# Substitutions in a nanobody against a Flavobacteriales helix-hairpin-helix domain-containing protein

Target sequence: MPREKLTEEDLLKAGIGYSLIADTKYFSVKEIKNVFPNMKFNIDNIRDHPEIGRCVRVVDIEPMTDFDISIRKFNRKK

Starting nanobody, numbered sequentially along the chain: QVQLVESGGGLVQPGRSLRLSCAASGYTISSGNSAWYRQAPGKQRELVASILFLGTTNYADSVKGRFTISRDNGKNTVYLQMNSLKPEDTAVYYCNVQFGKYWGQGTQVTVSS

Predicted starting complex, target first:
Amino acid sequence: MPREKLTEEDLLKAGIGYSLIADTKYFSVKEIKNVFPNMKFNIDNIRDHPEIGRCVRVVDIEPMTDFDISIRKFNRKK
Amino acid sequence: QVQLVESGGGLVQPGRSLRLSCAASGYTISSGNSAWYRQAPGKQRELVASILFLGTTNYADSVKGRFTISRDNGKNTVYLQMNSLKPEDTAVYYCNVQFGKYWGQGTQVTVSS
Repeated sequence: MPREKLTEEDLLKAGIGYSLIADTKYFSVKEIKNVFPNMKFNIDNIRDHPEIGRCVRVVDIEPMTDFDISIRKFNRKK
Repeated sequence: QVQLVESGGGLVQPGRSLRLSCAASGYTISSGNSAWYRQAPGKQRELVASILFLGTTNYADSVKGRFTISRDNGKNTVYLQMNSLKPEDTAVYYCNVQFGKYWGQGTQVTVSS
């Protein structure tokens, strides 16, 4: 099944913790990884917020490709 | 209408414990994030602890290992267990919900010999 880009609604329905930074929602990276494990993040755009920890905007969340997943599996076994 | 009522503050000696409570009405604690902040005289308000909707917690470095945030959804209440209190923990403690939208009145915690 193809992986799709997450929407703000997907994150809100899942209860992913967020806060507002300059009127923009930033979502907990840790909680995204727990609930949506096959996602990757633009690391240049990760922020740190005292209430939610490391966090990102929804636009900075992308699905892992099949290659990304294959490389992760290979590295985990080693 | 949302109301948050903090309680449990007081004057205690260093090394003692206090448990703060934040009882909510008009807002369901289990529906979002909750946090405790504190503000000492002459200092900026700072995060002490947070508990997110899914149960993830975050703590200020100065309180890690000593303070524990929790909630009781049946009582619609958020707690802050404060152990091994130090004079630098002296502050007014505020509970906060809905991303800073609703604040309690604050409860004074004073740690002094």

All structures and binding outcomes described here are computed rather than measured.

## F53Q + F99G

In the starting design, the first incumbent, F53 of CDR2 lies against target G15, and F99 of CDR3 against target Y18 and S19. With F53Q + F99G, predicted affinity worsens. The variant has no reliable docked position, and with both aromatic rings removed together, neither substitution can be singled out.

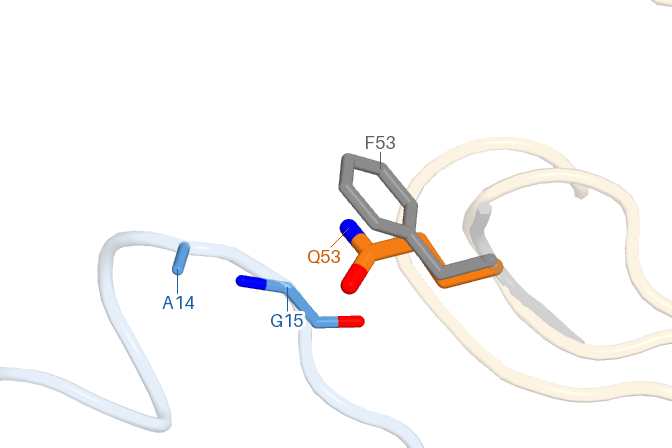
F53Q near target A14 and G15, overlaid on the earlier pose, with the old side chain gray, the new one orange and target residues blue. These views use one predicted model apiece and draw its polar contacts as dashes; the text goes by what most predictions agree on, which may be fewer bonds.

## L52I + F99I

Binder L52, in CDR2, rests on target E31 and I52, while F99 meets target Y18 and S19. Predicted binding for L52I + F99I is weaker than for the incumbent, and no clear binding mode emerges. Both sites stay hydrophobic, so shape may matter: isoleucine branches closer to the backbone than either original residue.

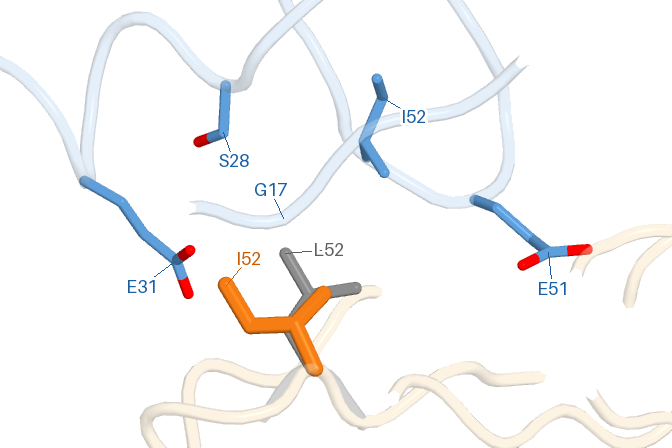
L52I overlaid on the earlier pose, near target G17, E31 and I52.

## S50G

Binder S50, in CDR2, touches the target's loop residue E51 and hydrogen-bonds to its backbone. S50G is a predicted setback. Its placement on the target is uncertain, plausibly because glycine lacks the hydroxyl that made this bond.

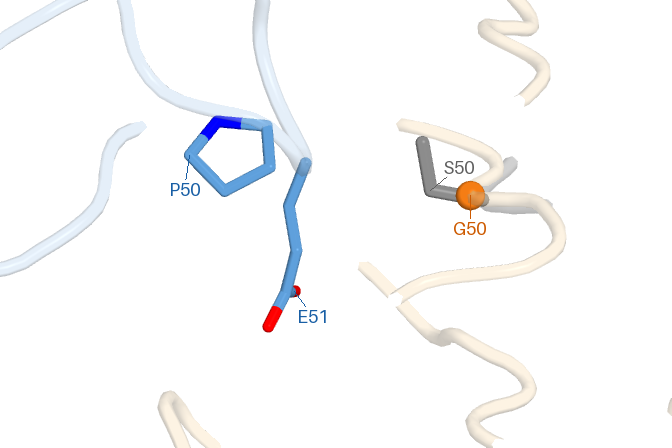
S50G beside target P50 and E51.

## F53Q

Here the only change is to binder F53, whose ring lies on target G15. With F53Q, the nanobody is predicted to bind far more readily, and this variant becomes the incumbent.

Q53 only grazes G15, so added contact does not explain the gain. A flexible, polar side chain may suit this target loop better than a bulky ring, since glycine offers little but backbone to rest against.

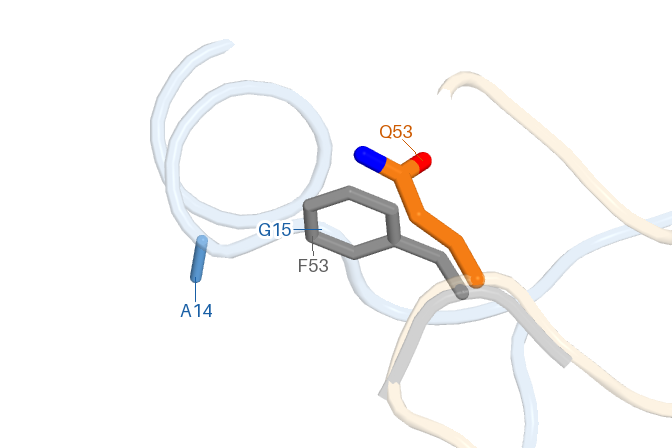
F53Q beside target A14 and G15.

## Q53D

The newly installed binder Q53 makes only glancing contact with target G15. On changing it to aspartate, computed affinity falls sharply, and the model finds no dependable pose. Polarity alone is evidently insufficient. A short, negatively charged side chain may sit poorly near the loop's backbone carbonyls and target E31.

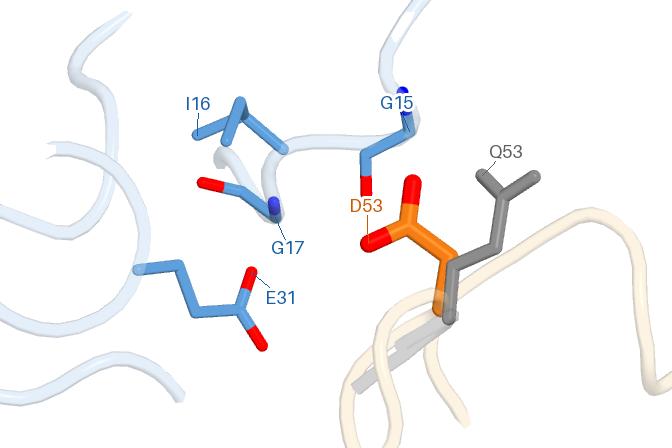
Q53D overlaid on the earlier pose, near target G15, I16 and E31.

## L52V

Binder L52 contacts target E31, in a helix, and target I52, in a strand. The L52V variant is predicted to bind less strongly than the incumbent.

V52 keeps both partners and adds target G17. Binder Q53 also settles against target G15, and the backbone at binder L54 and G55 hydrogen-bonds to target E31. These added contacts do not account for the decline, though leucine's longer reach may fill the site better.

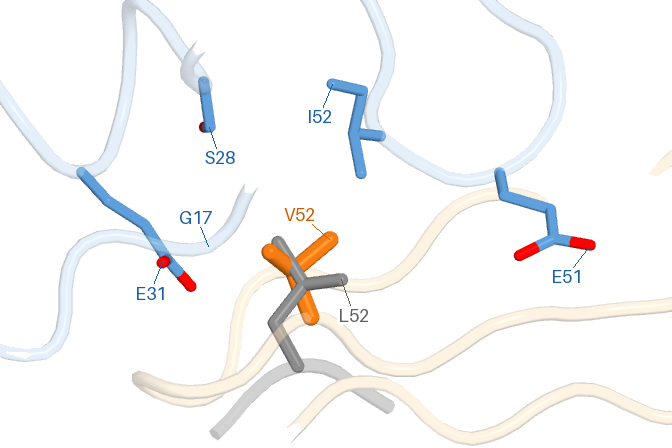
L52V among target G17, E31 and I52.

## I29F + L52F

Binder I29, in CDR1, has no persistent contact with the target, whereas L52 rests on target E31 and I52. The pair I29F + L52F amounts to a major predicted setback, with no well-defined complex. A ring may be too large for position 52, but a disturbance of CDR1 could also contribute.

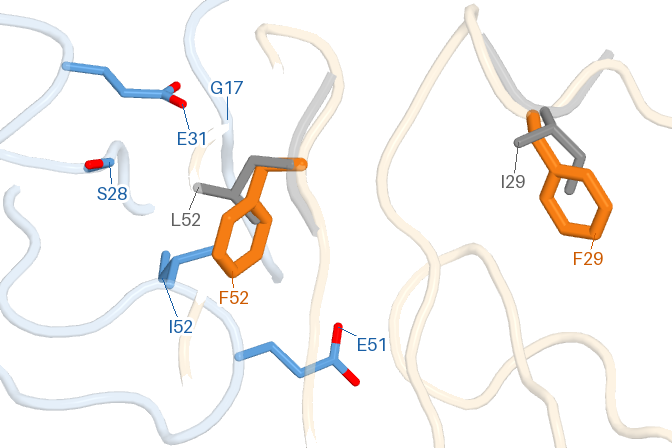
The L52F + I29F variant overlaid on the earlier pose, with target G17, E31 and I52.

## F99N

Binder F99 lies against target Y18 and S19. Carrying F99N, the nanobody is expected to bind much less readily.

N99 touches and hydrogen-bonds to Y18, but the S19 contact is gone, and binder Y37 no longer nestles against target E51. The new bond may come at the price of a poorer fit elsewhere.

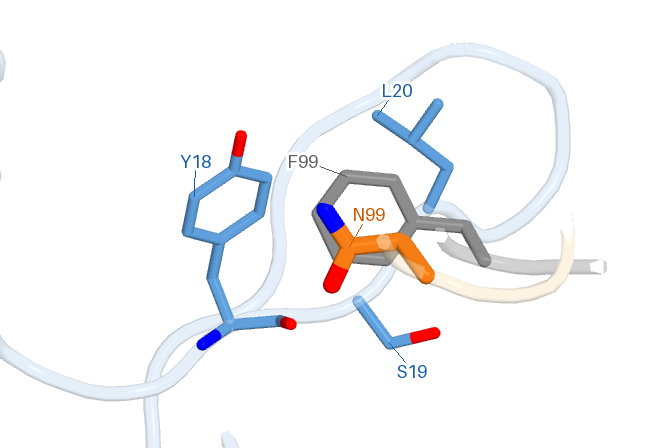
F99N beside target Y18, S19 and L20.

## L54R

Binder L54, in CDR2, sits against target G15, I16 and E31. With L54R, predicted affinity drops steeply, and the variant cannot be docked with confidence. Although arginine could in principle pair with E31, its long, charged side chain is probably a poor replacement for leucine against the nonpolar I16.

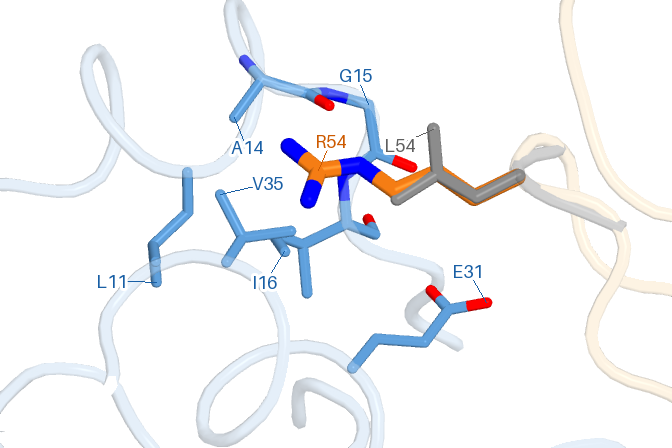
L54R overlaid on the earlier pose, near target G15, I16, E31 and V35.

## A35N

The methyl group of binder A35, in CDR1, touches target E51. Modelled binding for A35N is far weaker than for the incumbent, and the pose is unresolved. Binder Y37, L47 and S50 also surround E51, which probably leaves little room for a larger, polar side chain.

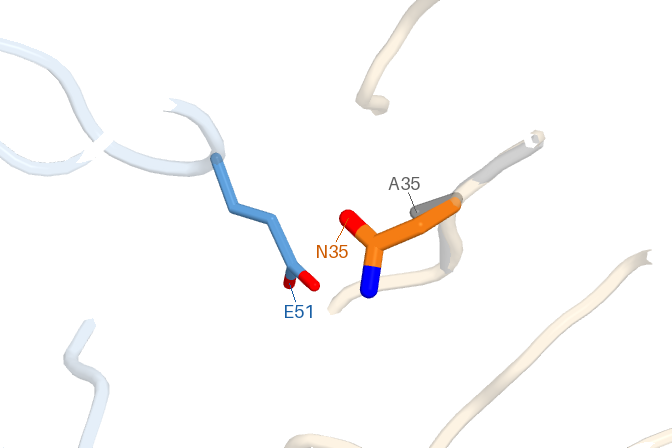
A35N overlaid on the earlier pose, beside target E51.

## N58S

Binder N58, in CDR2, hydrogen-bonds to the backbone of target E51. N58S comes out as a setback in the prediction. S58 merely brushes E51 and the bond disappears, suggesting that serine is too short to reach where the amide did.

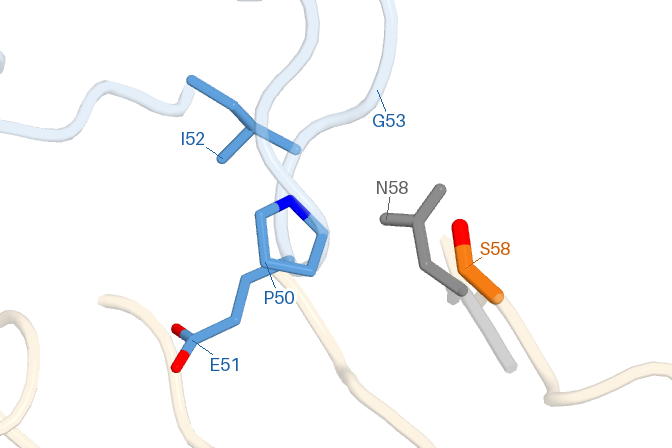
N58S near target P50, E51, I52 and G53.

## S50N

Binder S50 is the other residue bonded to the backbone of target E51. With S50N, the nanobody is predicted to bind far less readily and has no settled position on the target. Asparagine can form hydrogen bonds but needs more space. Taken with S50G, this suggests that the site calls for both serine's hydroxyl and its small size.

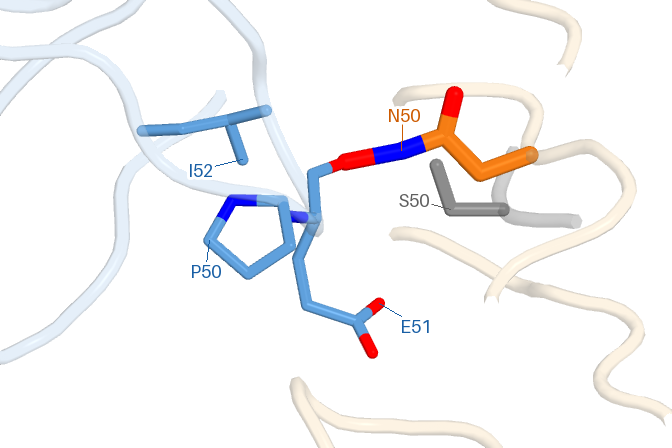
S50N beside target P50, E51 and I52.

## T56R

Binder T56, in CDR2, touches K30 and E31 on a target helix and hydrogen-bonds to E31. After T56R, computed affinity worsens markedly, and no trustworthy pose remains. Arginine probably cannot reproduce threonine's short-range bond, and it brings positive charge close to target K30.

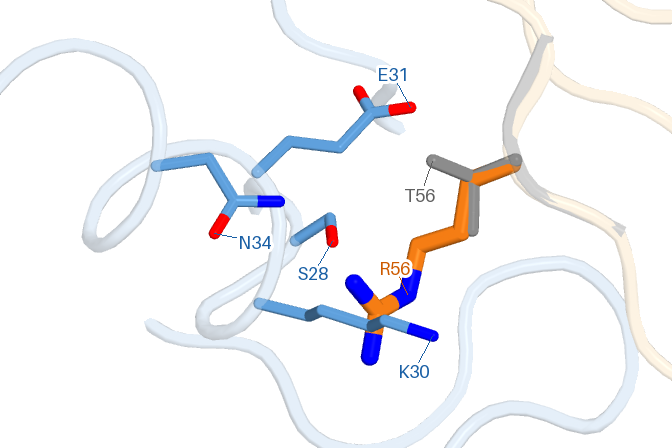
T56R overlaid on the earlier pose, near target K30, E31 and N34.

## L54V + G55N

Binder L54 contacts target G15, I16 and E31, while its CDR2 neighbor G55 only skims E31. Predicted binding for L54V + G55N lies far below that of the incumbent, and the docking is uncertain. Valine may fall short of leucine's partners, or asparagine may alter the loop; the pair does not separate these possibilities.

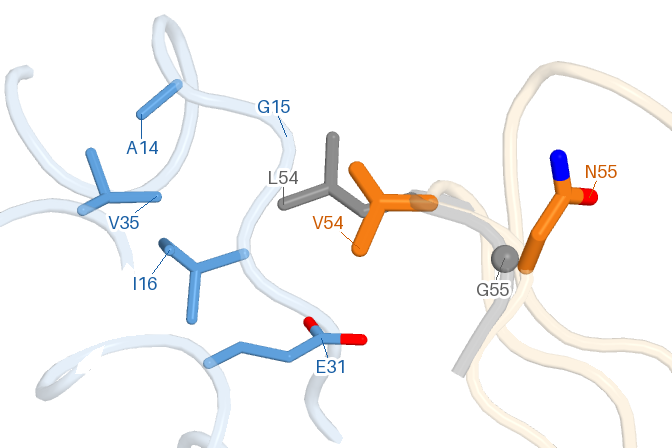
The L54V + G55N variant near target G15, I16 and E31.

## S50G + N58D

Binder S50 and N58 each hydrogen-bond to the backbone of target E51. Together, S50G + N58D give a large predicted setback, without a credible pose. Neither new side chain can donate a hydrogen bond, and aspartate puts negative charge beside a glutamate. S50G was already unfavorable alone, although in the starting design, so the share due to N58D is unclear.

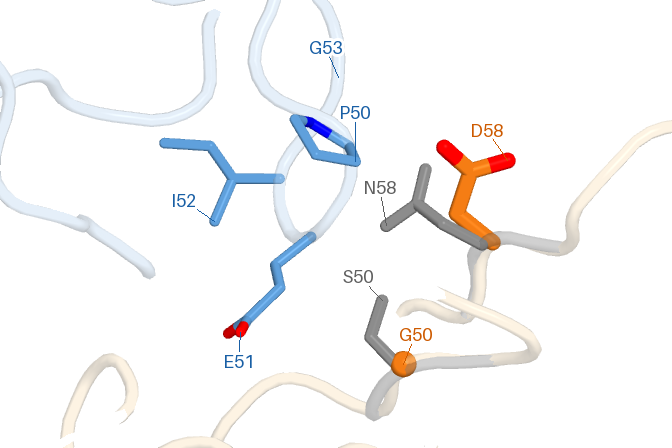
N58D + S50G overlaid on the earlier pose, near target P50, E51 and I52.

## Q53A + F99Y

Binder Q53 lightly touches target G15, and F99 lies on target Y18 and S19. With Q53A + F99Y, the nanobody is expected to bind less readily.

A53 still grazes G15, while Y99 keeps Y18 but loses S19. Either the shortened side chain at 53 or the added hydroxyl at 99 could be responsible.

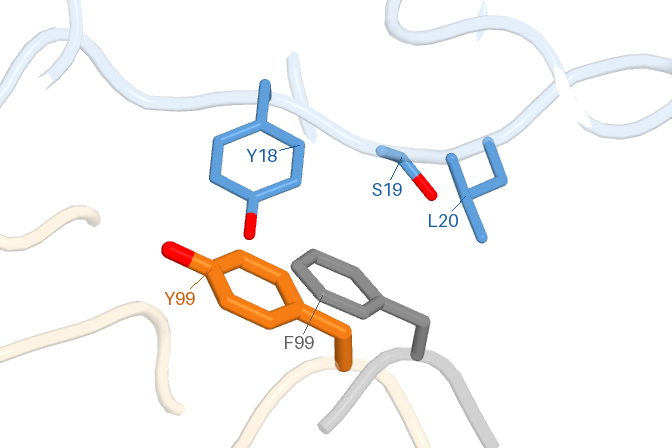
F99Y beside target Y18, S19 and L20.

## G55R + F99G

Binder G55 has only marginal contact with target E31, and F99 rests on target Y18 and S19. With G55R + F99G, predicted affinity improves. This variant, which retains F53Q, becomes the incumbent.

Neither R55 nor G99 contacts the target consistently. Instead, binder Q98 now lies against target Y18 and hydrogen-bonds to its backbone, and Q53 rests more fully on target G15. Glycine may free CDR3 to bring Q98 into place, while arginine may complement the acidic surface nearby. Neither can be credited alone, particularly as F53Q + F99G without G55R was unfavorable.

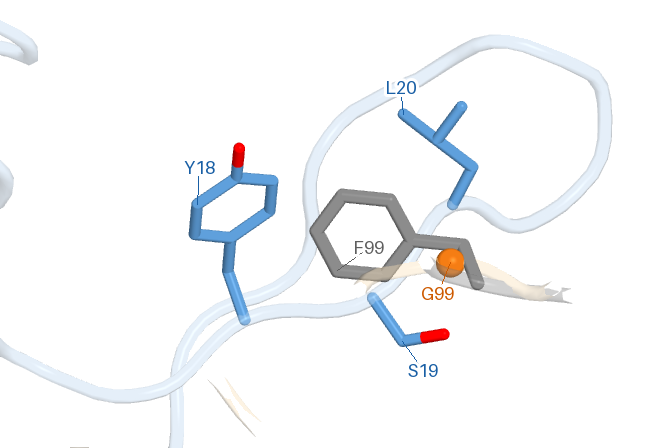
F99G near target Y18, S19 and L20.

## Q98R

In the new incumbent, Q98 of CDR3 contacts target Y18 and bonds to its backbone. Computed binding for Q98R is much weaker than for the incumbent.

R98 makes no lasting target contact, and binder Q53 loses its hold on target G15. Glutamine's neutral amide appears to match the backbone of this strand in a way that the longer, charged arginine does not.

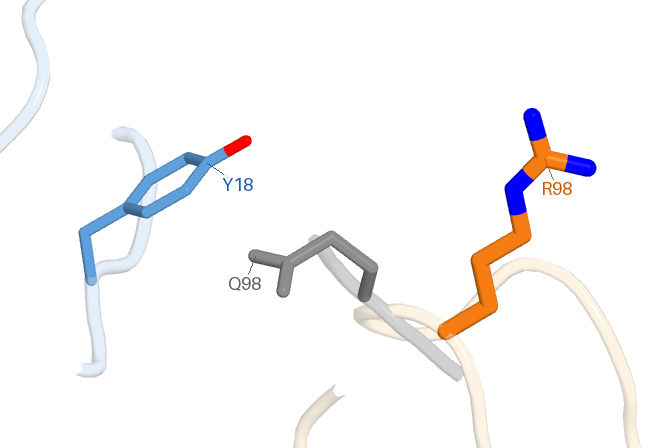
Q98R near target Y18.

## T56E

Binder T56 still touches and hydrogen-bonds to target E31. T56E proves a severe predicted setback, leaving the binding mode undefined. Glutamate likely repels E31 and cannot donate the original bond. Since arginine also fared badly here, a compact hydroxyl-bearing side chain seems preferable to a long one of either charge.

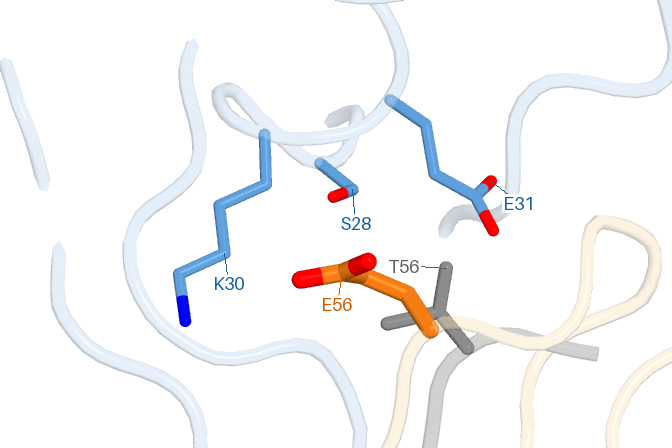
T56E overlaid on the earlier pose, near target S28, K30 and E31.

## The resulting design

The best design overall carries F53Q + G55R + F99G. It is predicted to bind far better than the starting nanobody, with moderate confidence in the modelled interface.

Final sequence: QVQLVESGGGLVQPGRSLRLSCAASGYTISSGNSAWYRQAPGKQRELVASILQLRTTNYADSVKGRFTISRDNGKNTVYLQMNSLKPEDTAVYYCNVQGGKYWGQGTQVTVSS

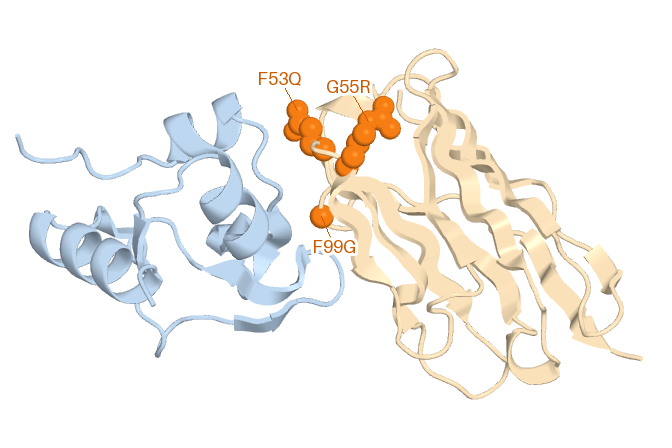
The final complex, with the target pale blue, the binder pale orange and side chains that differ from the start shown as orange spheres.

## What the target asks of a binder

Around target E51, the predictions favor a close fit of neutral side chains: a small A35, with S50 and N58 bonding to the target's backbone. Framework residues Y37 and L47 complete this site, although neither was varied.

Near target G15, I16, E31 and I52, they favor leucine at binder positions 52 and 54, glutamine at 53, and threonine at 56 to bond with E31. At target Y18, the backbone is engaged by binder N33, which was not varied, and by Q98, whose contact appears with G55R + F99G.

The predictions argue against enlarging binder positions 35 and 50, shortening 52 or 58, and placing asparagine at 99. They also disfavor aspartate at 53, arginine at 54 or 98, and either arginine or glutamate at 56. The only added charge carried forward, R55, has no stable target contact. At the interface itself, the modelled preference is for neutral side chains of the right length and shape.